# Reading the interface between a minibinder and a phospholipid methyltransferase

The covered surface of phosphatidylethanolamine N-methyltransferase from Cereibacter sphaeroides had three parts: an N-terminal helix bearing aromatic and basic side chains, a largely hydrophobic helical stretch late in the chain, and loops mixing nonpolar patches with aspartates. A 93-residue minibinder lay across all three. Every structure and binding effect described here came from computation, not experiment.

Target sequence: MELDAVSRSYKRWAIYDFSFGKVSESPRRRTAAHVNARGGRVLEVGVGTGLSLPLYSHRVAVTGIDFSHEMLARAREKVEEMGLEPVKELRQMDARELDFPDETFDTVVAMFLVSVVPEPERVVSEMARVCRKGGEVVIVNHFARDKGPLAAVEKALARFENTLGWHSDFAIERVTADPRLEVVEQTPMSPGGLFTFLRFQRR

Starting binder: SEEELKEYIKERAKDIKKTLKMMEEMLDDDDKKAFKKFSKEVQKLFDKYEDLDIKAYILSLQMEFLSKYVFFGLPDEDDEDYRRYYRPRFRRR

Predicted structure:
């Protein structure tokens, strides 16, 4: 690995943690507060660099998964450096095939994930499977707006798709179809309402 | 509150400026031109709407886009697995 490549990788992750960390801070904090209040065994699907991990309290036992070894390396650094006792395990895993028994977790949470994974319907199906009956599945994501001024804003910026690869077209219907999951809350989050807090009861 | 929303907008604008500045040395000339056009369009939309909730949404959307570009769009020669798994639509330039 060249010194220039290492320097660029470090800088890229610093920019990512700053930029994404800022825009997701309030939604992430409020989601973690809900999960903490529930207590018990928690699976976080798609932990990324671990921005949520410091927010978990002693009331929960957290297992985190991500497909990316590099993302997990960053997450593990946070766990070690900050002594994050609630985080019990971080595993490399494809979210389409969760290697856990049925009904293992009290709460299964995905923050800022479902719009960027392959086969999000399959990922949600696996989240439902590993969530205990009477537990909750929680999804936080930016979902497409259908009408009004916010939809007009998104449409105006969508023209940059070919140049900069920007998309804002992920439909909420892609994650609400599993028959084991009943939507019990759908709430816009943070100033601006960019992210939606989607909470399911597991039947 | 309205006061919290005004503070949010002010802080997000500062965060966006800082993020763009941090990205600048990592962008090629074509990307720099594209981001100038993008920023101008965002500014037009921001000025078009007086509603503070819409303004906050516009800036949050801009920031989300920048973070996605940093995550998916910038070169990363030492971690190909996340690009194959996460949003595979980005292509190497």
């Amino acid at each position: 690995m060249e010194l220039d490549a290492v320097s660029r990788s470090y800088k890229r992750w610093a920019i990512y943690d700053f930029s994404f960390g800022k825009v997701s801070e309030s939604p992430r904090r409020r989601t973690a507060a809900h999960v903490n209040a529930r207590g018990g065994r928690v699976l976080e699907v798609g932990v990324g660099t671990g921005l949520s991990l410091p927010l978990y309290s002693h009331r929960v036992a957290v297992t985190g998964i991500d497909f990316s070894h590099e993302m997990l390396a960053r997450a593990r650094e946070k766990v070690e450096e900050m002594g994050l006792e609630p985080v019990k395990e971080l595993r490399q895993m494809d979210a389409r095939e969760l290697d856990f028994p049925d009904e293992t977790f009290d709460t299964v949470v995905a923050m800022f994930l479902v719009s960027v994974v392959p086969e999000p319907e399959r990922v949600v199906s696996e989240m439902a499977r590993v969530c205990r009956k009477g537990g909750e599945v929680v999804i936080v994501n930016h979902f497409a707006r259908d009408k009004g001024p916010l939809a007009a804003v998104e449409k105006a910026l969508a023209r940059f798709e070919n140049t900069l690869g920007w998309h804002s077209d992920f439909a909420i219907e892609r994650v609400t179809a599993d028959p084991r999951l009943e939507v019990v809350e759908q709430t816009p989050m943070s100033p601006g309402g960019l992210f939606t807090f989607l909470r399911f009861q597991r039947r | 509150s309205e006061e919290e929303l005004k503070e949010y907008i002010k802080e997000r604008a500062k965060d966006i400026k800082k993020t763009l500045k941090m990205m600048e040395e990592m962008l090629d000339d074509d990307d720099k031109k594209a981001f100038k056009k993008f920023s101008k369009e965002v500014q037009k939309l921001f000025d078009k709407y007086e509603d503070l909730d819409i303004k906050a949404y516009i800036l949050s959307l801009q920031m989300e886009f920048l973070s996605k570009y940093v995550f998916f769009g910038l070169p990363d020669e030492d971690d190909e697995d996340y690009r194959r798994y996460y949003r595979p639509r980005f292509r190497r330039r």

The binder's first helix followed the target's N-terminal helix, its second covered the hydrophobic stretch, its third touched both, and its tail reached the loops. Each trial made replacements in the incumbent, the best binder so far.

## Trial 1: arginine 12 to phenylalanine, aspartate 15 to glutamine, phenylalanine 71 to tyrosine, aspartate 78 to tyrosine

These four replacements left predicted binding about level and were not kept. In the first helix, binder Phe12 traded a hydrogen bond to the target's Lys22 backbone for packing against Lys22 and Val23. Binder Gln15 and Tyr71 kept their packing partners, while Tyr78, in a loop, reached the target's N-terminus. The added contact brought no net benefit.

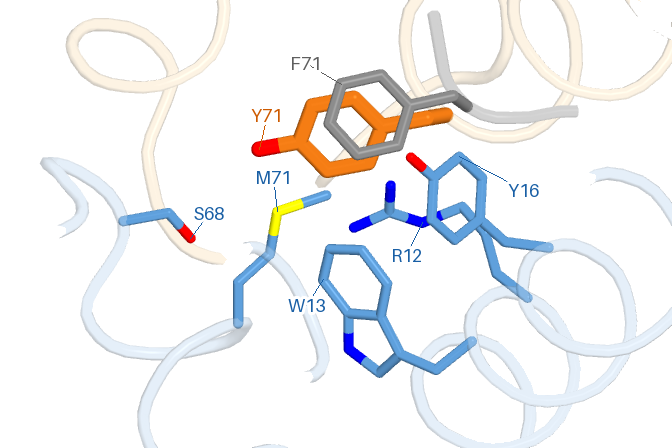
Phenylalanine 71 (gray) to tyrosine (orange), with target Arg12, Trp13, Tyr16 and Met71 (blue). Each close-up shows one of several predicted models, with close polar atoms joined by dashes; the discussion ignores those that don't recur across predictions.

## Trial 2: arginine 12 to methionine

This replacement gave a slight predicted gain, and the variant became the incumbent. Binder Met12 gave up the hydrogen bond to target Lys22 and rested on the adjacent Val23. A nonpolar chain plausibly suited that valine, although phenylalanine had reached it too without lifting its group.

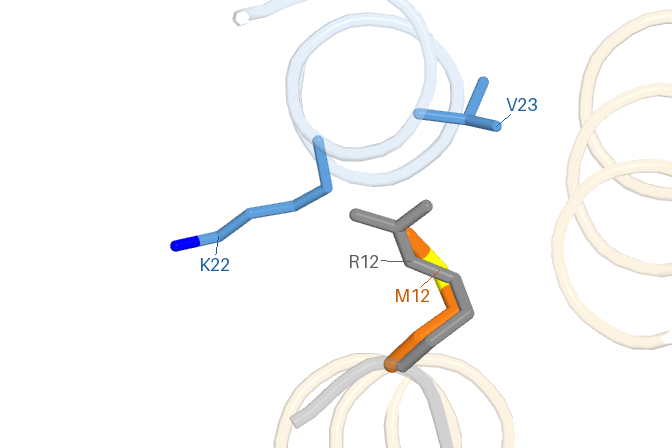
Arginine 12 to methionine, beside target Lys22 and Val23.

## Trial 3: tyrosine 8 to valine, phenylalanine 71 to methionine, tyrosine 82 to glutamate, arginine 93 to tyrosine

The prediction scarcely moved, so the incumbent stayed. Binder Val8 and Met71 preserved their predecessors' contacts. In the fourth helix, Glu82 left target Arg12 and Trp13 to hydrogen-bond with Ser68 and the His69 backbone, while the binder's last residue lost its bond to target Thr163.

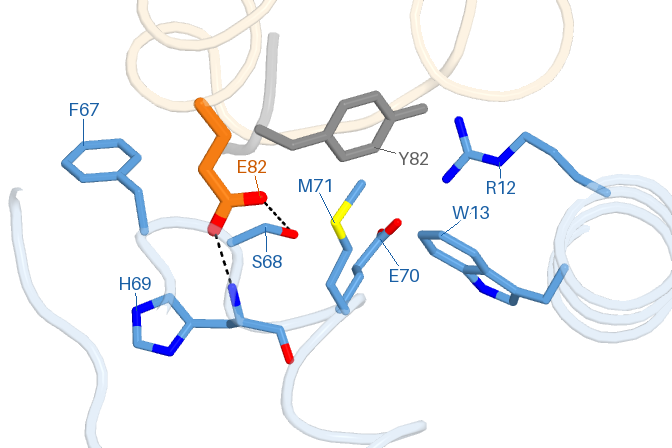
Tyrosine 82 to glutamate, with target Arg12, Trp13, Ser68 and His69.

## Trial 4: methionine 26 to leucine

Leucine was predicted to be neutral and was not retained. From the first helix it still covered target Arg8 and Arg12, exchanging Lys11 for Ile15. Either hydrophobic residue could apparently lie along the aliphatic stems of these basic side chains.

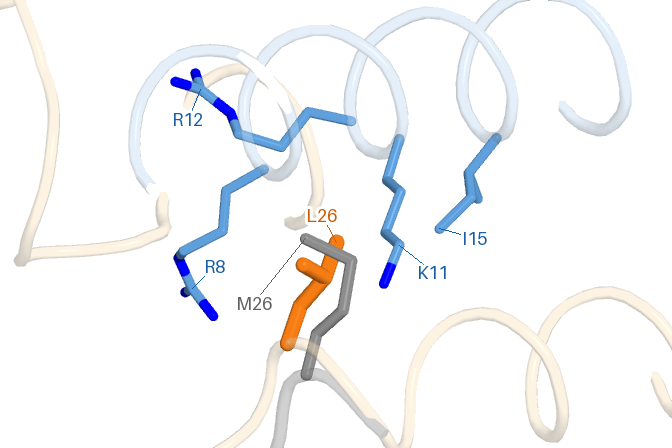
Methionine 26 to leucine, among target Arg8, Lys11, Arg12 and Ile15.

## Trial 5: tyrosine 57 to lysine

Predicted binding held steady, leaving the incumbent in place. Binder Tyr57, in the third helix, had hydrogen-bonded to target Glu154 and packed broadly around it. Lysine lost that bond but still met target Leu150 and Gly193, suggesting that the ring and hydroxyl were dispensable.

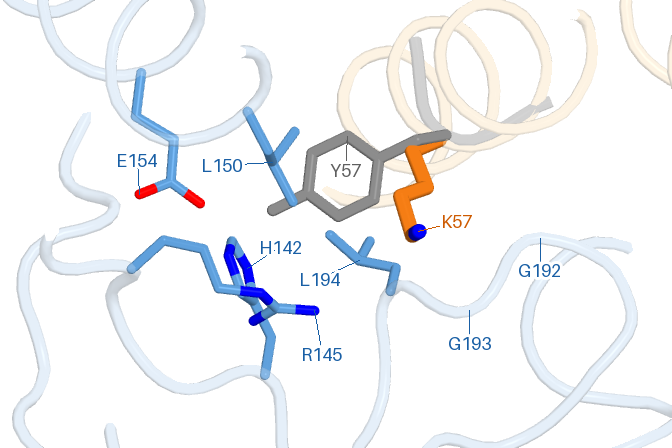
Tyrosine 57 to lysine, near target Leu150, Glu154 and Gly193.

## Trial 6: methionine 26 to leucine, lysine 37 to glutamate, aspartate 81 to glutamate

This set was expected neither to help nor to hurt, and was dropped. Binder Leu26 again reached target Ile15, and Glu81 kept a hydrogen bond to the target's His69 backbone. Binder position 37 only grazed the surface, perhaps explaining why its charge could be reversed.

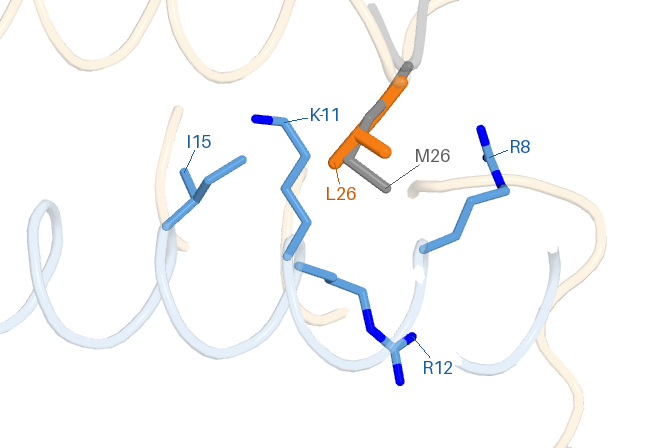
Methionine 26 to leucine, against target Arg8, Lys11, Arg12 and Ile15.

## Trial 7: aspartate 15 to tyrosine, methionine 22 to isoleucine, aspartate 79 to arginine

The result was a predicted loss, and the incumbent stood. Both first-helix replacements kept their partners. In the binder's loop, Arg79 formed a salt bridge with target Glu70, which aspartate had only brushed, but also approached target Arg12. Repulsion may have offset the attraction, though no replacement was tested separately.

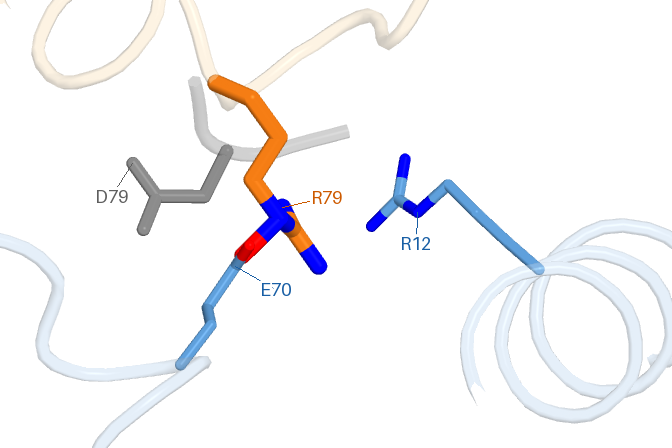
Aspartate 79 to arginine, with target Arg12 and Glu70.

## Trial 8: threonine 19 to histidine, alanine 56 to serine, valine 70 to aspartate

Together these were expected to hurt and were discarded. Binder His19 added a hydrogen bond to target Ser19, and position 56 remained peripheral. In the third helix, Val70 had packed against target Arg12 and Ile15; aspartate put a charge beside that isoleucine. Stripping water from a carboxylate is costly, making this the likeliest, though unproven, cause.

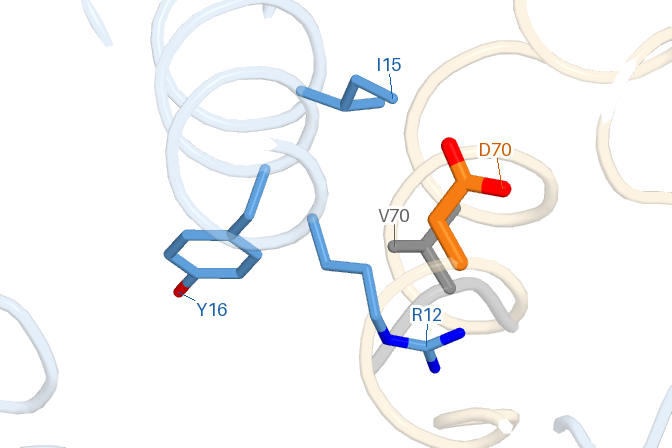
Valine 70 to aspartate, beside target Arg12, Ile15 and Tyr16.

## Trial 9: phenylalanine 65 to methionine, aspartate 78 to methionine, tyrosine 85 to asparagine, arginine 89 to asparagine

Little change was predicted, and nothing was carried forward. Binder Asn85 lost tyrosine's hydrogen bonds to target Asp94 and Ala95 but found Arg96, and position 89 lost its salt bridge to target Asp169. Binder Met78 made little contact, whereas Met65 added target Leu157, possibly compensating for the tail.

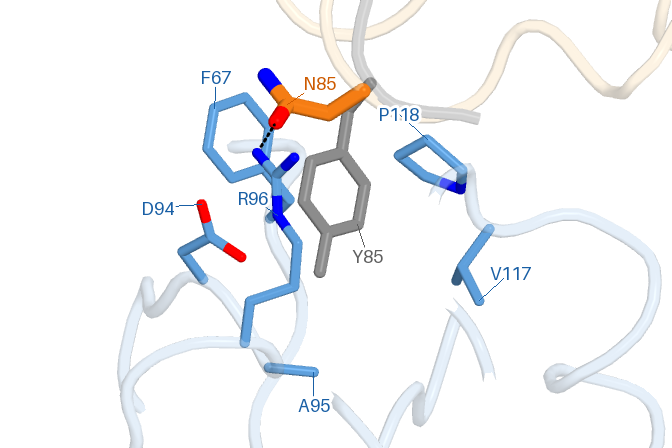
Tyrosine 85 to asparagine, near target Phe67, Asp94, Ala95 and Arg96.

## Trial 10: phenylalanine 65 to isoleucine, proline 75 to alanine, tyrosine 82 to phenylalanine

A predicted gain made this variant the incumbent. In the third helix, Ile65 kept target Leu164 but lost Trp166. Binder Phe82, lacking the hydroxyl, gave up the hydrogen bond to target Arg12, which the binder's loop residue Ala75 merely skimmed. These sparser contacts did not explain the improvement.

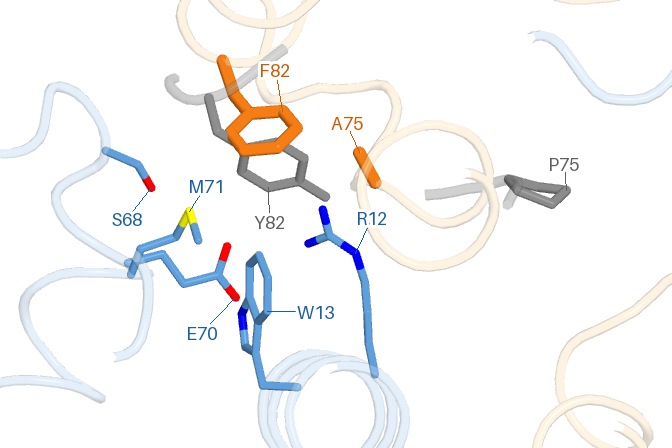
Tyrosine 82 to phenylalanine and proline 75 to alanine, near target Arg12, Trp13 and Ser68.

## Trial 11: glutamate 41 to phenylalanine, phenylalanine 71 to alanine, aspartate 81 to glutamate, arginine 87 to asparagine

This combination was expected to help slightly and became the incumbent. In the second helix, Phe41 surrendered a salt bridge to target Arg159 but extended its packing to Ala156 and Leu157. Binder Asn87 hydrogen-bonded to the backbones of target Val116 and Gly165, where arginine had made no lasting contact. Binder Ala71 still touched target Trp13 and Tyr16, and Glu81 stayed on target Phe67. The credit belonged to the group.

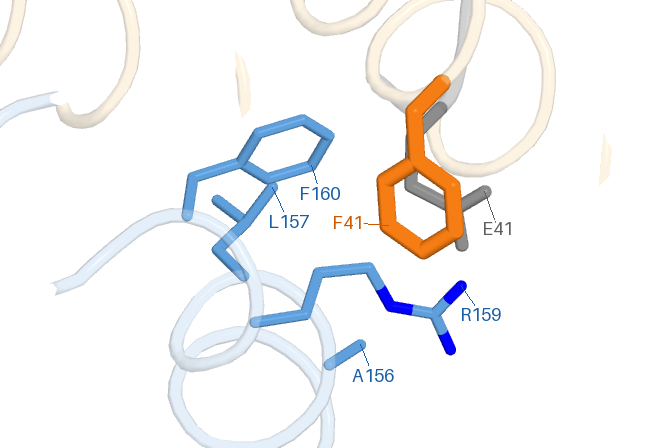
Glutamate 41 to phenylalanine, with target Ala156, Leu157, Arg159 and Phe160.

## Trial 12: phenylalanine 41 to glutamate, asparagine 87 to leucine, arginine 89 to tyrosine

A large predicted loss left the incumbent unchanged. The variant could not be placed reliably on the target, so its contacts were unknown. Leucine cannot make asparagine's side-chain hydrogen bonds, nor tyrosine arginine's salt bridge to target Asp169. Because earlier binders had accommodated Glu41, the paired tail replacements seemed more suspect.

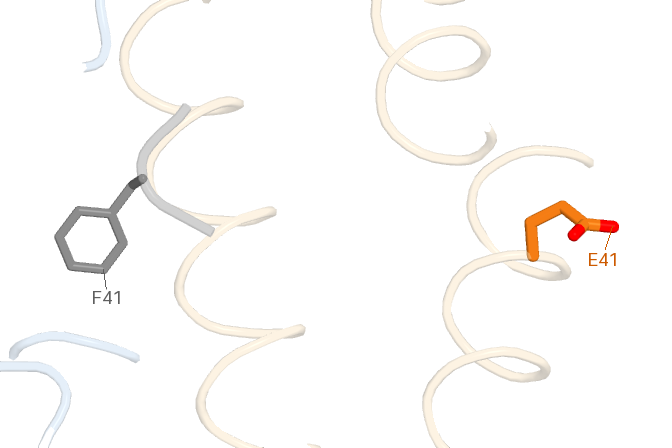
Phenylalanine 41 to glutamate, with the earlier binder superimposed on the new pose.

## Trial 13: phenylalanine 41 to lysine, alanine 71 to methionine, alanine 75 to glutamate, arginine 89 to tyrosine

These replacements were expected to hurt and were set aside. Binder Lys41 covered less of the hydrophobic stretch, Met71 exchanged target Trp13 for the target's own Met71, and binder Glu75 stayed marginal. Tyr89 lost arginine's hold on target His167 and Asp169. It had now appeared in two losing sets, although the neutral set containing Asn89 had also lacked that salt bridge.

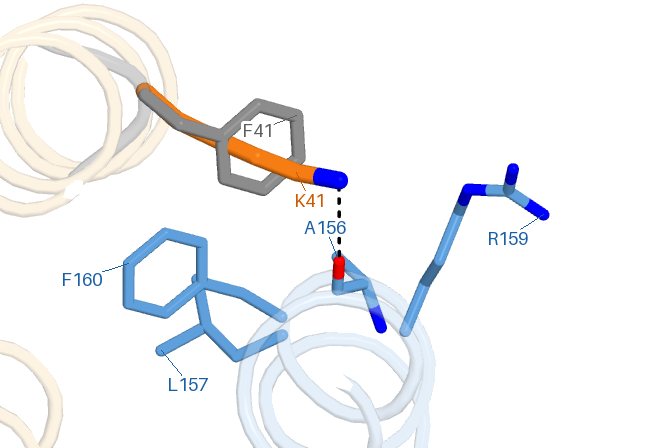
Phenylalanine 41 to lysine, beside target Ala156, Leu157, Arg159 and Phe160.

## Trial 14: methionine 63 to tyrosine

This single replacement produced a predicted loss, so methionine stayed. From the third helix, tyrosine kept target Ser19 and Val23 and added Lys22, but binder Met12 came off target Val23 and binder Asp15 off target Phe18. The bulky ring may have crowded the binder's first helix.

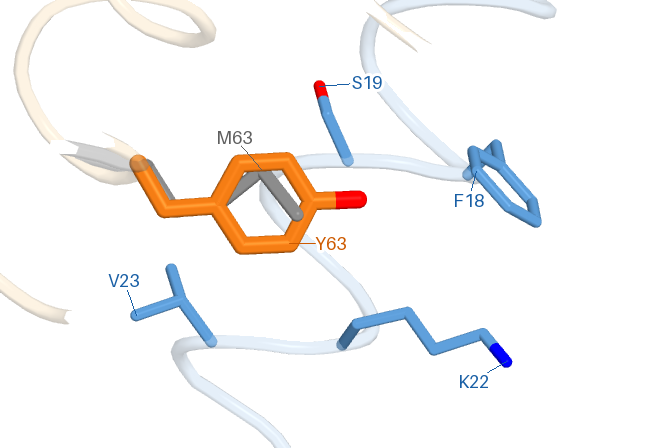
Methionine 63 to tyrosine, among target Phe18, Ser19, Lys22 and Val23.

## Trial 15: methionine 26 to leucine, phenylalanine 38 to leucine, alanine 71 to methionine, alanine 75 to proline

The four together were expected to hurt, and the incumbent remained. Both leucines kept their packing partners, binder Met71 added target Met71, and Pro75 gained a backbone hydrogen bond to target Arg8. Farther along, binder Phe82 left target Trp13 and binder Asn87 lost its hydrogen bonds, suggesting that the replacements at 71 or 75 had shifted the tail.

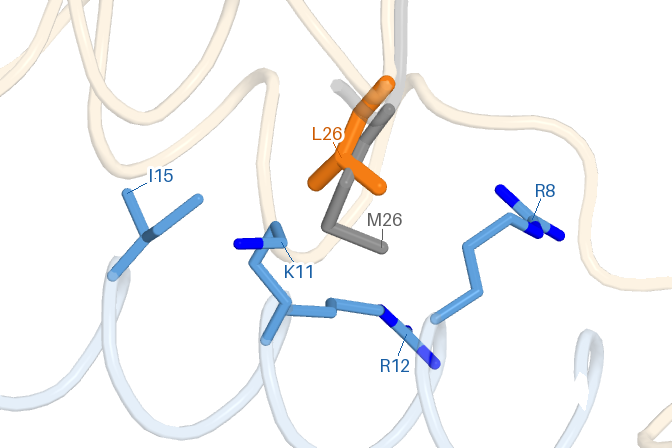
Methionine 26 to leucine, with target Arg8, Lys11, Arg12 and Ile15.

## Trial 16: phenylalanine 41 to lysine

Alone, this replacement made no appreciable predicted difference and was not adopted. Lysine still lay across target Ala156, Leu157 and Phe160, despite the like charge of nearby Arg159. Its aliphatic stem probably stood in for the ring, so lysine by itself was unlikely to explain trial 13.

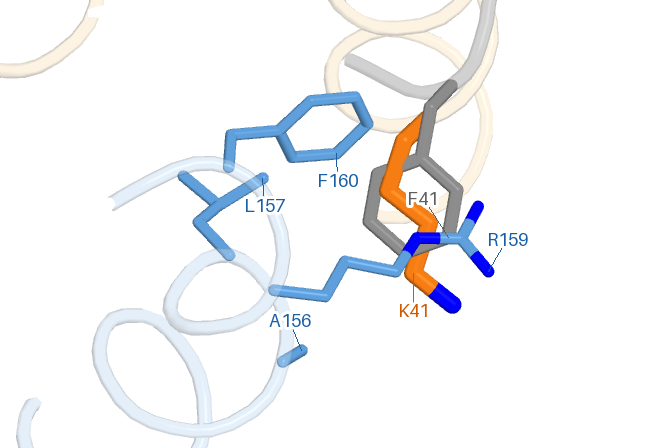
Phenylalanine 41 to lysine, against target Ala156, Leu157, Arg159 and Phe160.

## Trial 17: phenylalanine 38 to leucine

The prediction was essentially unchanged, and phenylalanine stayed. Leucine met the same target residues, Phe160 and Leu164, so this second-helix site appeared not to require a ring. That pointed to the other replacements, or their combination, for the loss in trial 15.

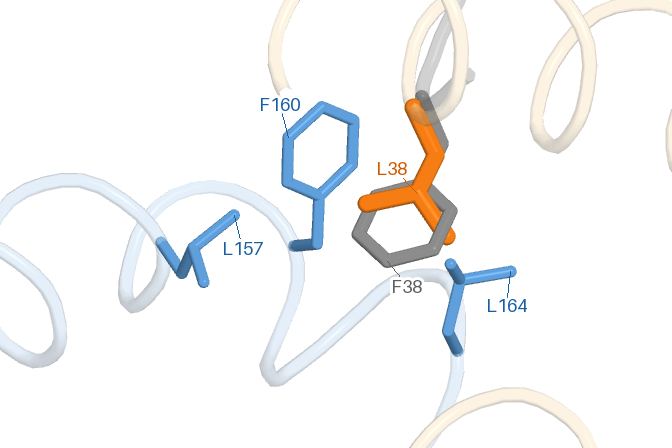
Phenylalanine 38 to leucine, near target Leu157, Phe160 and Leu164.

## The final design and what the target favored

The best design came from trial 11: SEEELKEYIKEMAKDIKKTLKMMEEMLDDDDKKAFKKFSKFVQKLFDKYEDLDIKAYILSLQMEILSKYVAFGLADEDDEEFRRYYNPRFRRR

It carried Met12, Phe41, Ile65, Ala71, Ala75, Glu81, Phe82 and Asn87. Together they amounted to a large predicted gain over the start, with a confidently modelled interface.

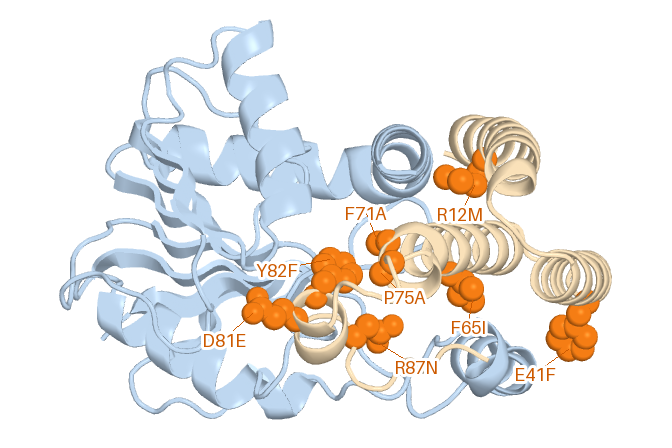
The final complex, with the target pale blue, the binder pale orange and side chains differing from the start as orange spheres.

Along the target's N-terminal helix, the predictions favored nonpolar binder side chains of moderate size: methionine at 12 and 63, methionine or leucine at 26, and valine at 70. Position 71 needed no large ring. Over the hydrophobic stretch, binder positions 38, 41, 45, 61 and 65 carried the packing, and aliphatic chains could serve in place of rings at 38, 41 and 65.

Polar contacts completed the modelled interface, pairing binder Glu64, Tyr85, Tyr86 and Arg89 with target His142, Asp94, Asp66 and Asp169 respectively, while binder Asn87 held the target's backbone. Those at 85 and 89 proved replaceable in one combination, and 64 and 86 were never varied.

The predictions disfavored tyrosine at binder position 63. Less certainly, because the evidence came from grouped replacements, they also argued against aspartate at 70, arginine at 79, methionine at 71 alongside glutamate or proline at 75 in the final design, and tyrosine at 89, especially with leucine at 87.